Mutational analysis of a minibinder against an FBD domain-containing protein

The target is an FBD domain-containing protein from Heliantheae, possibly a single domain of it: MPHKLPASLVHLKDLFMYVCLMEENEISSALCMMRSSPVLEAIIFQMYDNDKLPIRQTLPNFLDPEGHPDLKLDRLETLVIEMFSNLPVEMDFVKLIMAKSPLLKKVRIELNDNVSVEEELEMLRELVLNPFHRASPSAKLTIVRPYAF

The starting design is a 90-residue helical minibinder: DFEASASFHNFIDRFFEQVPDDNEVVREGKKLIQEYQKDIKKAEKDLKKLKKSGGGDKKEIKDLEDQIREFMSKINSAILIILEALAEDQ

Modelled complex:
Amino acid sequence: MPHKLPASLVHLKDLFMYVCLMEENEISSALCMMRSSPVLEAIIFQMYDNDKLPIRQTLPNFLDPEGHPDLKLDRLETLVIEMFSNLPVEMDFVKLIMAKSPLLKKVRIELNDNVSVEEELEMLRELVLNPFHRASPSAKLTIVRPYAF
Amino acid sequence: DFEASASFHNFIDRFFEQVPDDNEVVREGKKLIQEYQKDIKKAEKDLKKLKKSGGGDKKEIKDLEDQIREFMSKINSAILIILEALAEDQ
């Protein structure tokens, strides 16, 4: 997977990707698209799980913001994550984007139905008690449960 | 899911406009994505019709939604192939 495309996608304002963040090359493709698209205003990531793969950890610091100095989402205002399962790599991915997006206004996390109310409460507690770097501290973080289809 | 699908189709269309057809791998990848995009639109139409008739079986709805997710996964794989081909043409 290239780090960045040879030519930037200078008119791409909206990104939608269907990603399995347990797959390192899918993470790398999402990063490549974000690095190559400097005018992104909105991103939607829909998570999926690949049942065939054994649980495989990415390297522990793979998504640390300090490891991605050339990721700059200077125009991003909206991030939506769908089918969020609260995997550590999924939370790290959201945190990376929030650390790189100084104009971010809205983060919406839509939970997968496999996330219990108890897990959701623990996730919210962690976010409040263990703050992380946010390039836009005023961005509204909304976490929603799935209702009926 | 289907609000996301509308954004998905818009993203695919914009991606195509900005990625040139410089090599055979990119052209073939775009062709595959277009075919899967058509499959998604058909499944979305069937799903909308099923919900509109007021009694879609939960299993039928789930099966169509799973088909859409499978096609989106195939598009994701084709996008990965296109990105690698574009890097090799440097």

The site comprises the target's N-terminal loop (M1 to L12), a strand bearing L15, F16 and Y18, and a helix bearing S29 and M33. Helices 1 and 3 of the binder lie against this largely hydrophobic surface. All structures and binding outcomes here come from prediction, and none from measurement. Each variant is made from, and compared with, the best design so far, called the template.

1. R69->K shortens a basic side chain in binder helix 3 that only grazes target Y18. The variant is predicted to bind about as well as the template, which is kept. Lysine grazes Y18 too, and retains the charge.

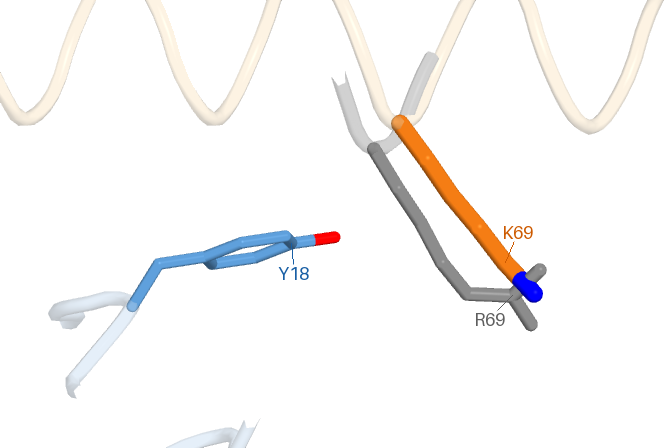
R69->K beside target Y18, with the old side chain gray, the new one orange and target residues blue. Dashes in these pictures mark polar contacts in a single prediction; the text follows the consensus of the predictions, so the two can differ.

2. F11->L, N76->Q and Q90->I are combined. Binder F11, in helix 1, packs against target L12, L15, F16 and M33; N76, in helix 3, hydrogen-bonds to the target's Y18 backbone; terminal Q90 touches target P6. This binder is expected to grip far worse. No reliable pose emerges. Leucine may underfill the ring's space, but the three effects cannot be separated.

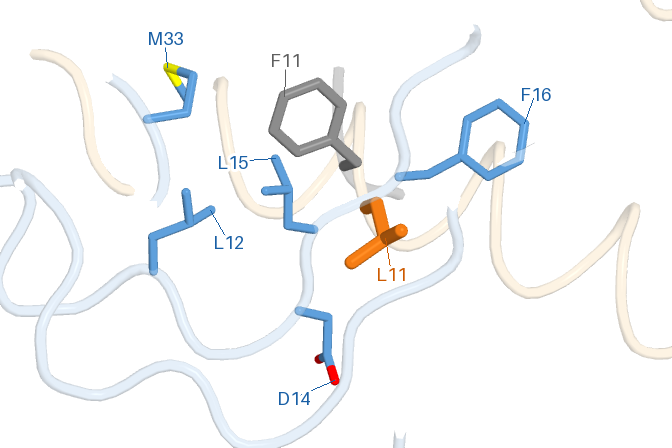
F11->L among target L12, L15, F16 and M33.

3. F11->M and N76->I alter two of the same positions, while R69->I removes the charge near target Y18. Predicted affinity falls sharply, and the complex cannot be modelled with confidence. Losing the aromatic ring or the backbone hydrogen bond, which isoleucine's side chain cannot make, could each contribute.

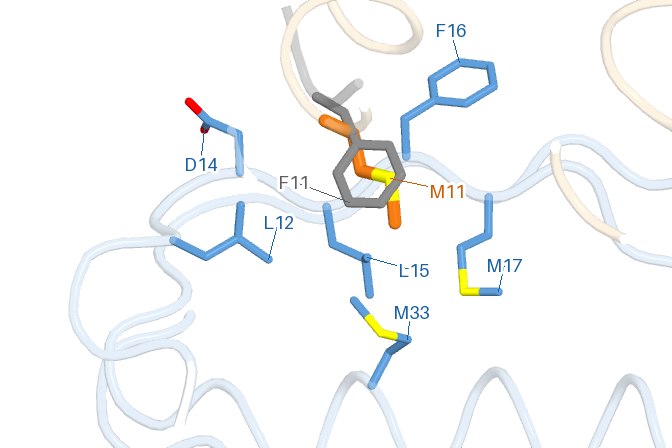
F11->M, overlaid on the template's pose, with target L12, L15, F16 and M33.

4. A87->T enlarges a residue late in binder helix 3 that rests on target P2. Binding is expected to decrease, and the pose becomes uncertain. Threonine's branched, polar side chain may suit both the helix and this close contact poorly.

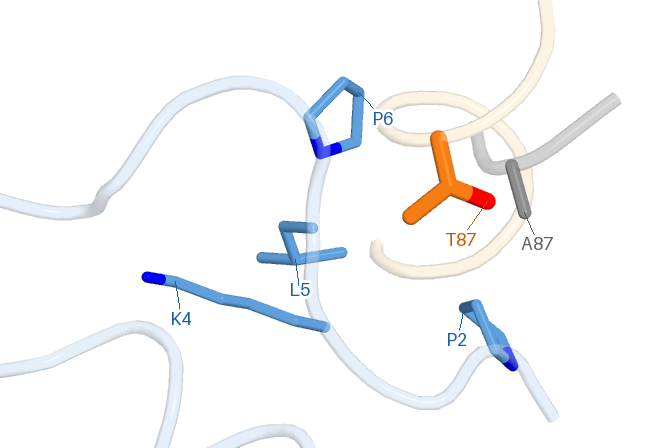
A87->T near target P2, L5 and P6.

5. F11->E, F15->H and L80->P replace three hydrophobic binder residues. F11 meets the patch around target L15, F15 meets target L9 and M33, and L80 meets target M1 and S29. The variant appears a much weaker binder in the model, with no dependable pose. Burying polar groups and putting proline in helix 3 are both plausible causes.

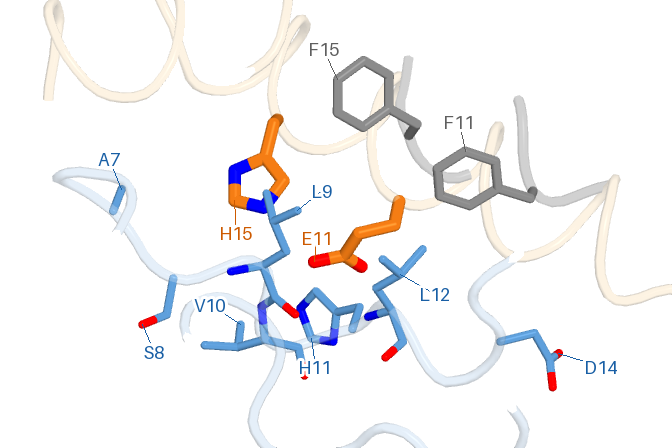
F11->E and F15->H, overlaid on the template's pose, near target L9, H11 and L12.

6. R69->K, M72->F and L80->V all lie in binder helix 3. R69 and M72 only brush target Y18, whereas L80 packs on target M1 and S29. Tighter binding is predicted, and the variant becomes the template. F72 packs on Y18, V80 keeps M1, and K69 has no stable partner. Binder F8 also gains Y18 and S7 gains target F16, while S73 loses Y18. Aromatic packing around Y18 may explain the gain, although neither F72 nor V80 is tested alone.

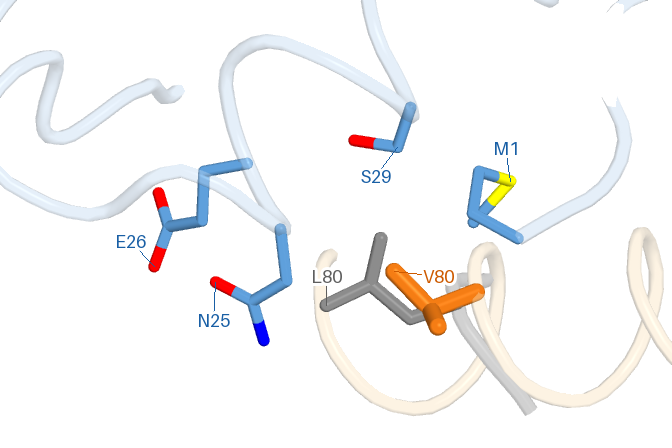
L80->V with target M1, E26 and S29.

7. F8->N, F72->W and L83->A are combined. Binder F8, in helix 1, packs on target F16 and Y18, F72 on Y18, and L83, in helix 3, on target M1, L5 and M33. The modelled grip is far worse, and no credible pose remains. Two hydrophobic contacts are stripped back and tryptophan may crowd a third, so the cause is unresolved.

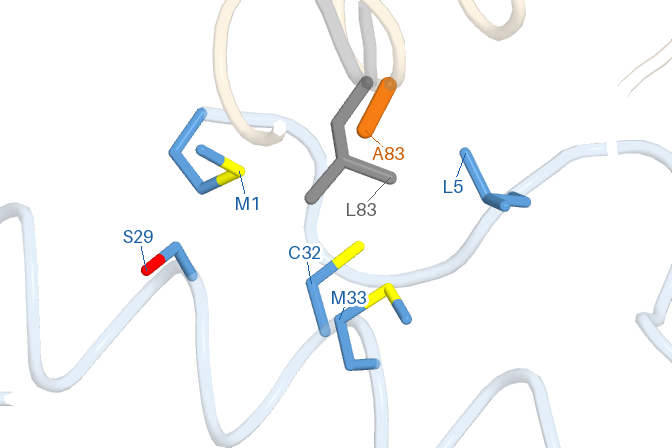
L83->A, overlaid on the template's pose, with target M1, L5 and M33.

8. F8->R replaces the binder ring lying against target F16 and Y18, while N10->A and E24->D, in helices 1 and 2, alter residues without steady contacts. Computed affinity drops greatly. The pose shifts: R8 keeps F16 and pairs with target E82, A10 touches target D14, and D24 remains free. Binder F8's contact with Y18 disappears, as does that of F72, suggesting that a salt bridge and other new contacts do not compensate for this aromatic packing.

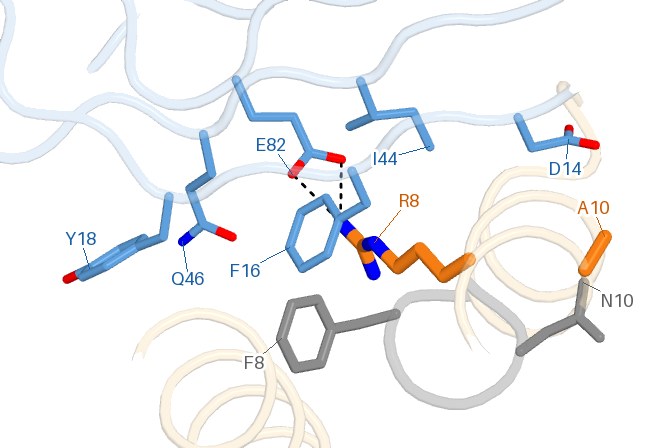
F8->R and N10->A near target D14, F16, Y18 and E82.

9. A4->D, Q18->I and L83->F are combined. In binder helix 1, A4 touches target F16, and Q18 packs on target L9, H11 and L12 while bonding to the H11 backbone; L83 meets target M1, L5 and M33. Binding is expected to decrease steeply, and no trustworthy pose is found. A charge against F16 or excess bulk at position 83 could be responsible.

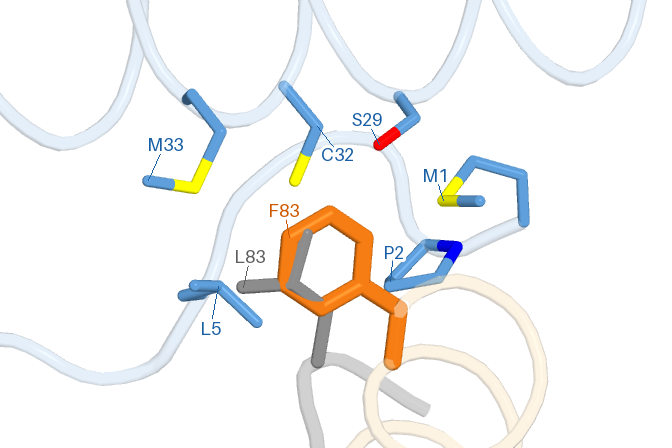
L83->F with target M1, L5 and M33.

10. F11->H, Q18->Y and L83->V alter the binder's contacts with the target's L15 patch, H11 loop and N-terminus, respectively. The variant is seemingly a far weaker binder in the prediction, again without a settled pose. Histidine may be too polar for the patch, though no mutation is isolated.

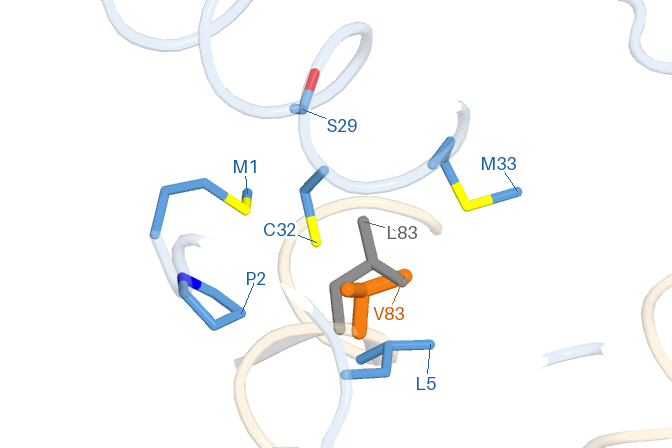
L83->V, overlaid on the template's pose, with target M1, L5 and M33.

11. L83->I alone changes the shape of the binder side chain touching target M1, L5 and M33. Binding is predicted to be much looser. I83 keeps all three partners and adds target P2, so the contacts do not explain the loss. Branching close to the backbone may strain the helix or its fit.

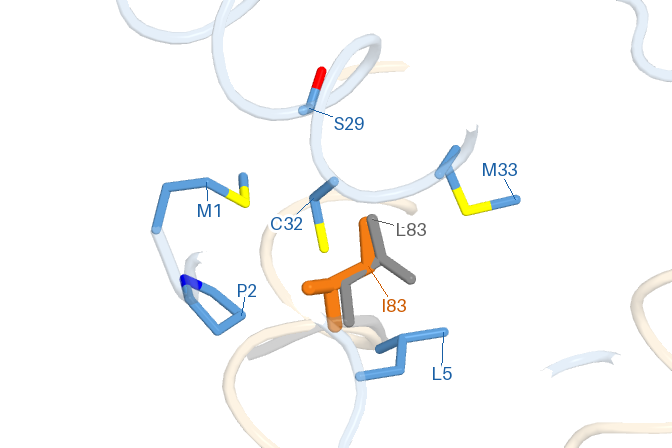
L83->I with target M1, P2, L5 and M33.

12. L86->F enlarges a residue near the end of binder helix 3 that packs on target L5. The modelled grip is far better, and this variant becomes the template. F86 packs on target A7 and L9, while binder V80 and L83 release target M1, and L83 also leaves L5. Binder S5, K62 and S73 gain polar contacts with target Y18, D51 and E26, respectively. The ring seems to favor a different arrangement of the N-terminal loop, letting the wider interface settle.

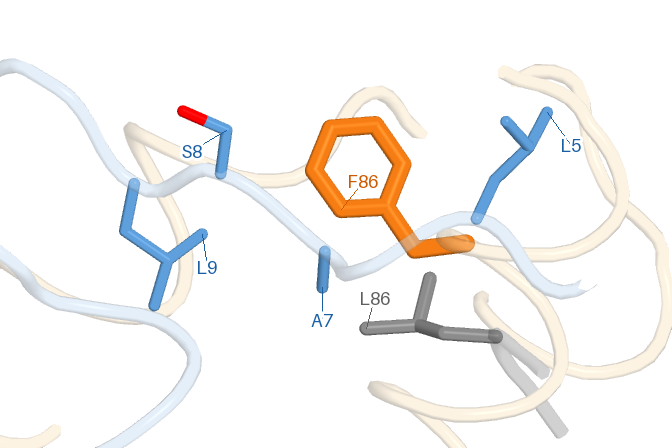
L86->F beside target L5, A7, S8 and L9.

13. Q18->L removes a binder amide that packs on target L9 and H11 and bonds to the H11 backbone. Computed affinity is essentially unaltered, and the template is kept. L18 packs on target H11 and L12, with small contact changes along helix 3. Hydrophobic packing may offset the lost hydrogen bond.

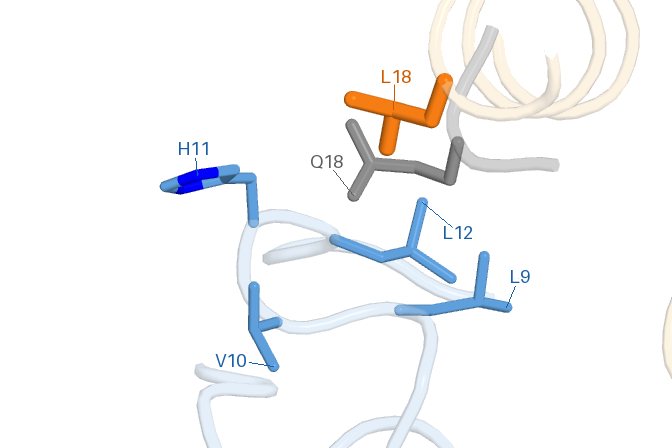
Q18->L with target L9, H11 and L12.

14. F15->Y adds a hydroxyl to the binder ring that packs on target L9 and M33. Binding is expected to decrease severely, and no convincing pose survives. This nonpolar pocket probably offers the hydroxyl neither room nor a partner.

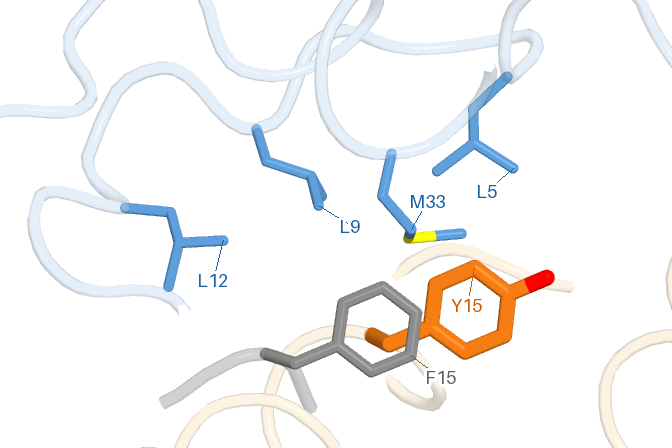
F15->Y among target L5, L9, L12 and M33.

15. F2->A, F86->M and Q90->A are combined. Binder F2 skims target Y48, F86 packs on target A7 and L9, and Q90 bonds to the target's S8 backbone. The variant is modelled as a much weaker binder. A2 has no steady contact, A90 touches target P6, and M86 returns to target L5. The contacts with target M1 reappear and the bond between binder S73 and target E26 is lost. This resembles a reversal of variant 12, pointing to position 86 without isolating it.

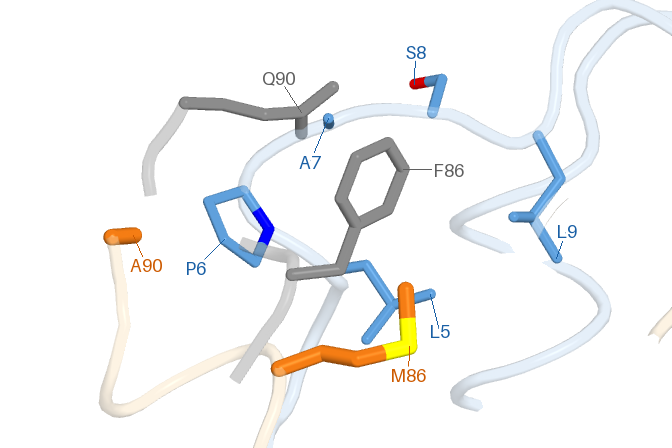
F86->M and Q90->A along the target loop from L5 to L9.

16. I79->M replaces a residue of binder helix 3 that hardly reaches target M33. Tighter binding is predicted, and the mutation is kept. M79 packs on target M17 and M33. Binder F11 and R14 gain target D14, while F11 loses M33, L83 loses target C32, and S5 loses its bond to target Y18. The longer, flexible side chain probably fills space that isoleucine cannot reach.

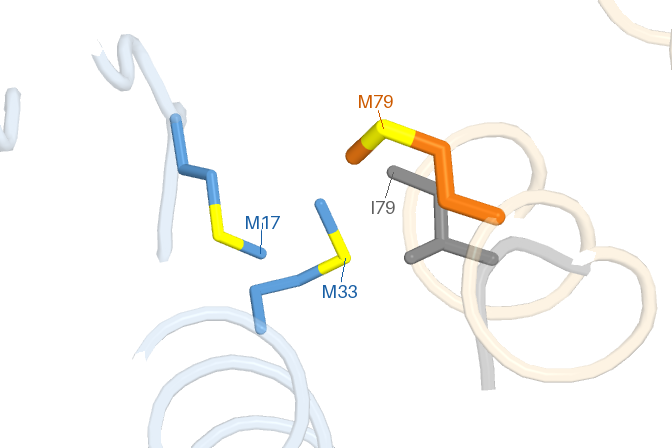
I79->M with target M17 and M33.

The best design overall carries R69->K, M72->F, I79->M, L80->V and L86->F. It has a confidently modelled interface and is predicted to bind far better than the starting design: DFEASASFHNFIDRFFEQVPDDNEVVREGKKLIQEYQKDIKKAEKDLKKLKKSGGGDKKEIKDLEDQIKEFFSKINSAMVIILEAFAEDQ

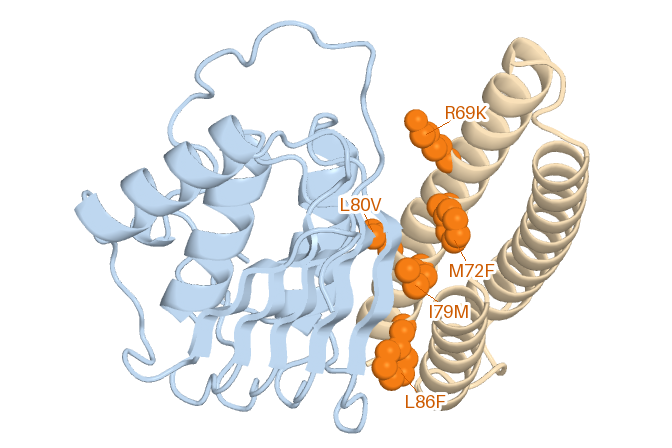
The final complex, with the target pale blue, the binder pale orange and side chains that differ from the start shown as orange spheres.

The predictions favor a hydrophobic, largely aromatic binding face. Binder F8 and F72 flank target Y18, F11 covers target L12, L15 and F16, and F15 and F86 meet target L9. Single mutations give the firmest support, favoring phenylalanine at 15 and 86, methionine at 79, leucine at 83 and alanine at 87. The preferences at 8, 11 and 72 rest on combined mutations. Around this core, binder R14 and K62 form salt bridges with target D14 and D51, and S73 and N76 hydrogen-bond to target E26, although their separate contributions are untested. Position 18 accepts glutamine or leucine, and position 69 arginine or lysine. The predictions disfavor a hydroxyl at 15, isoleucine at 83, threonine at 87 and, less certainly, any replacement of the rings at 8 and 11.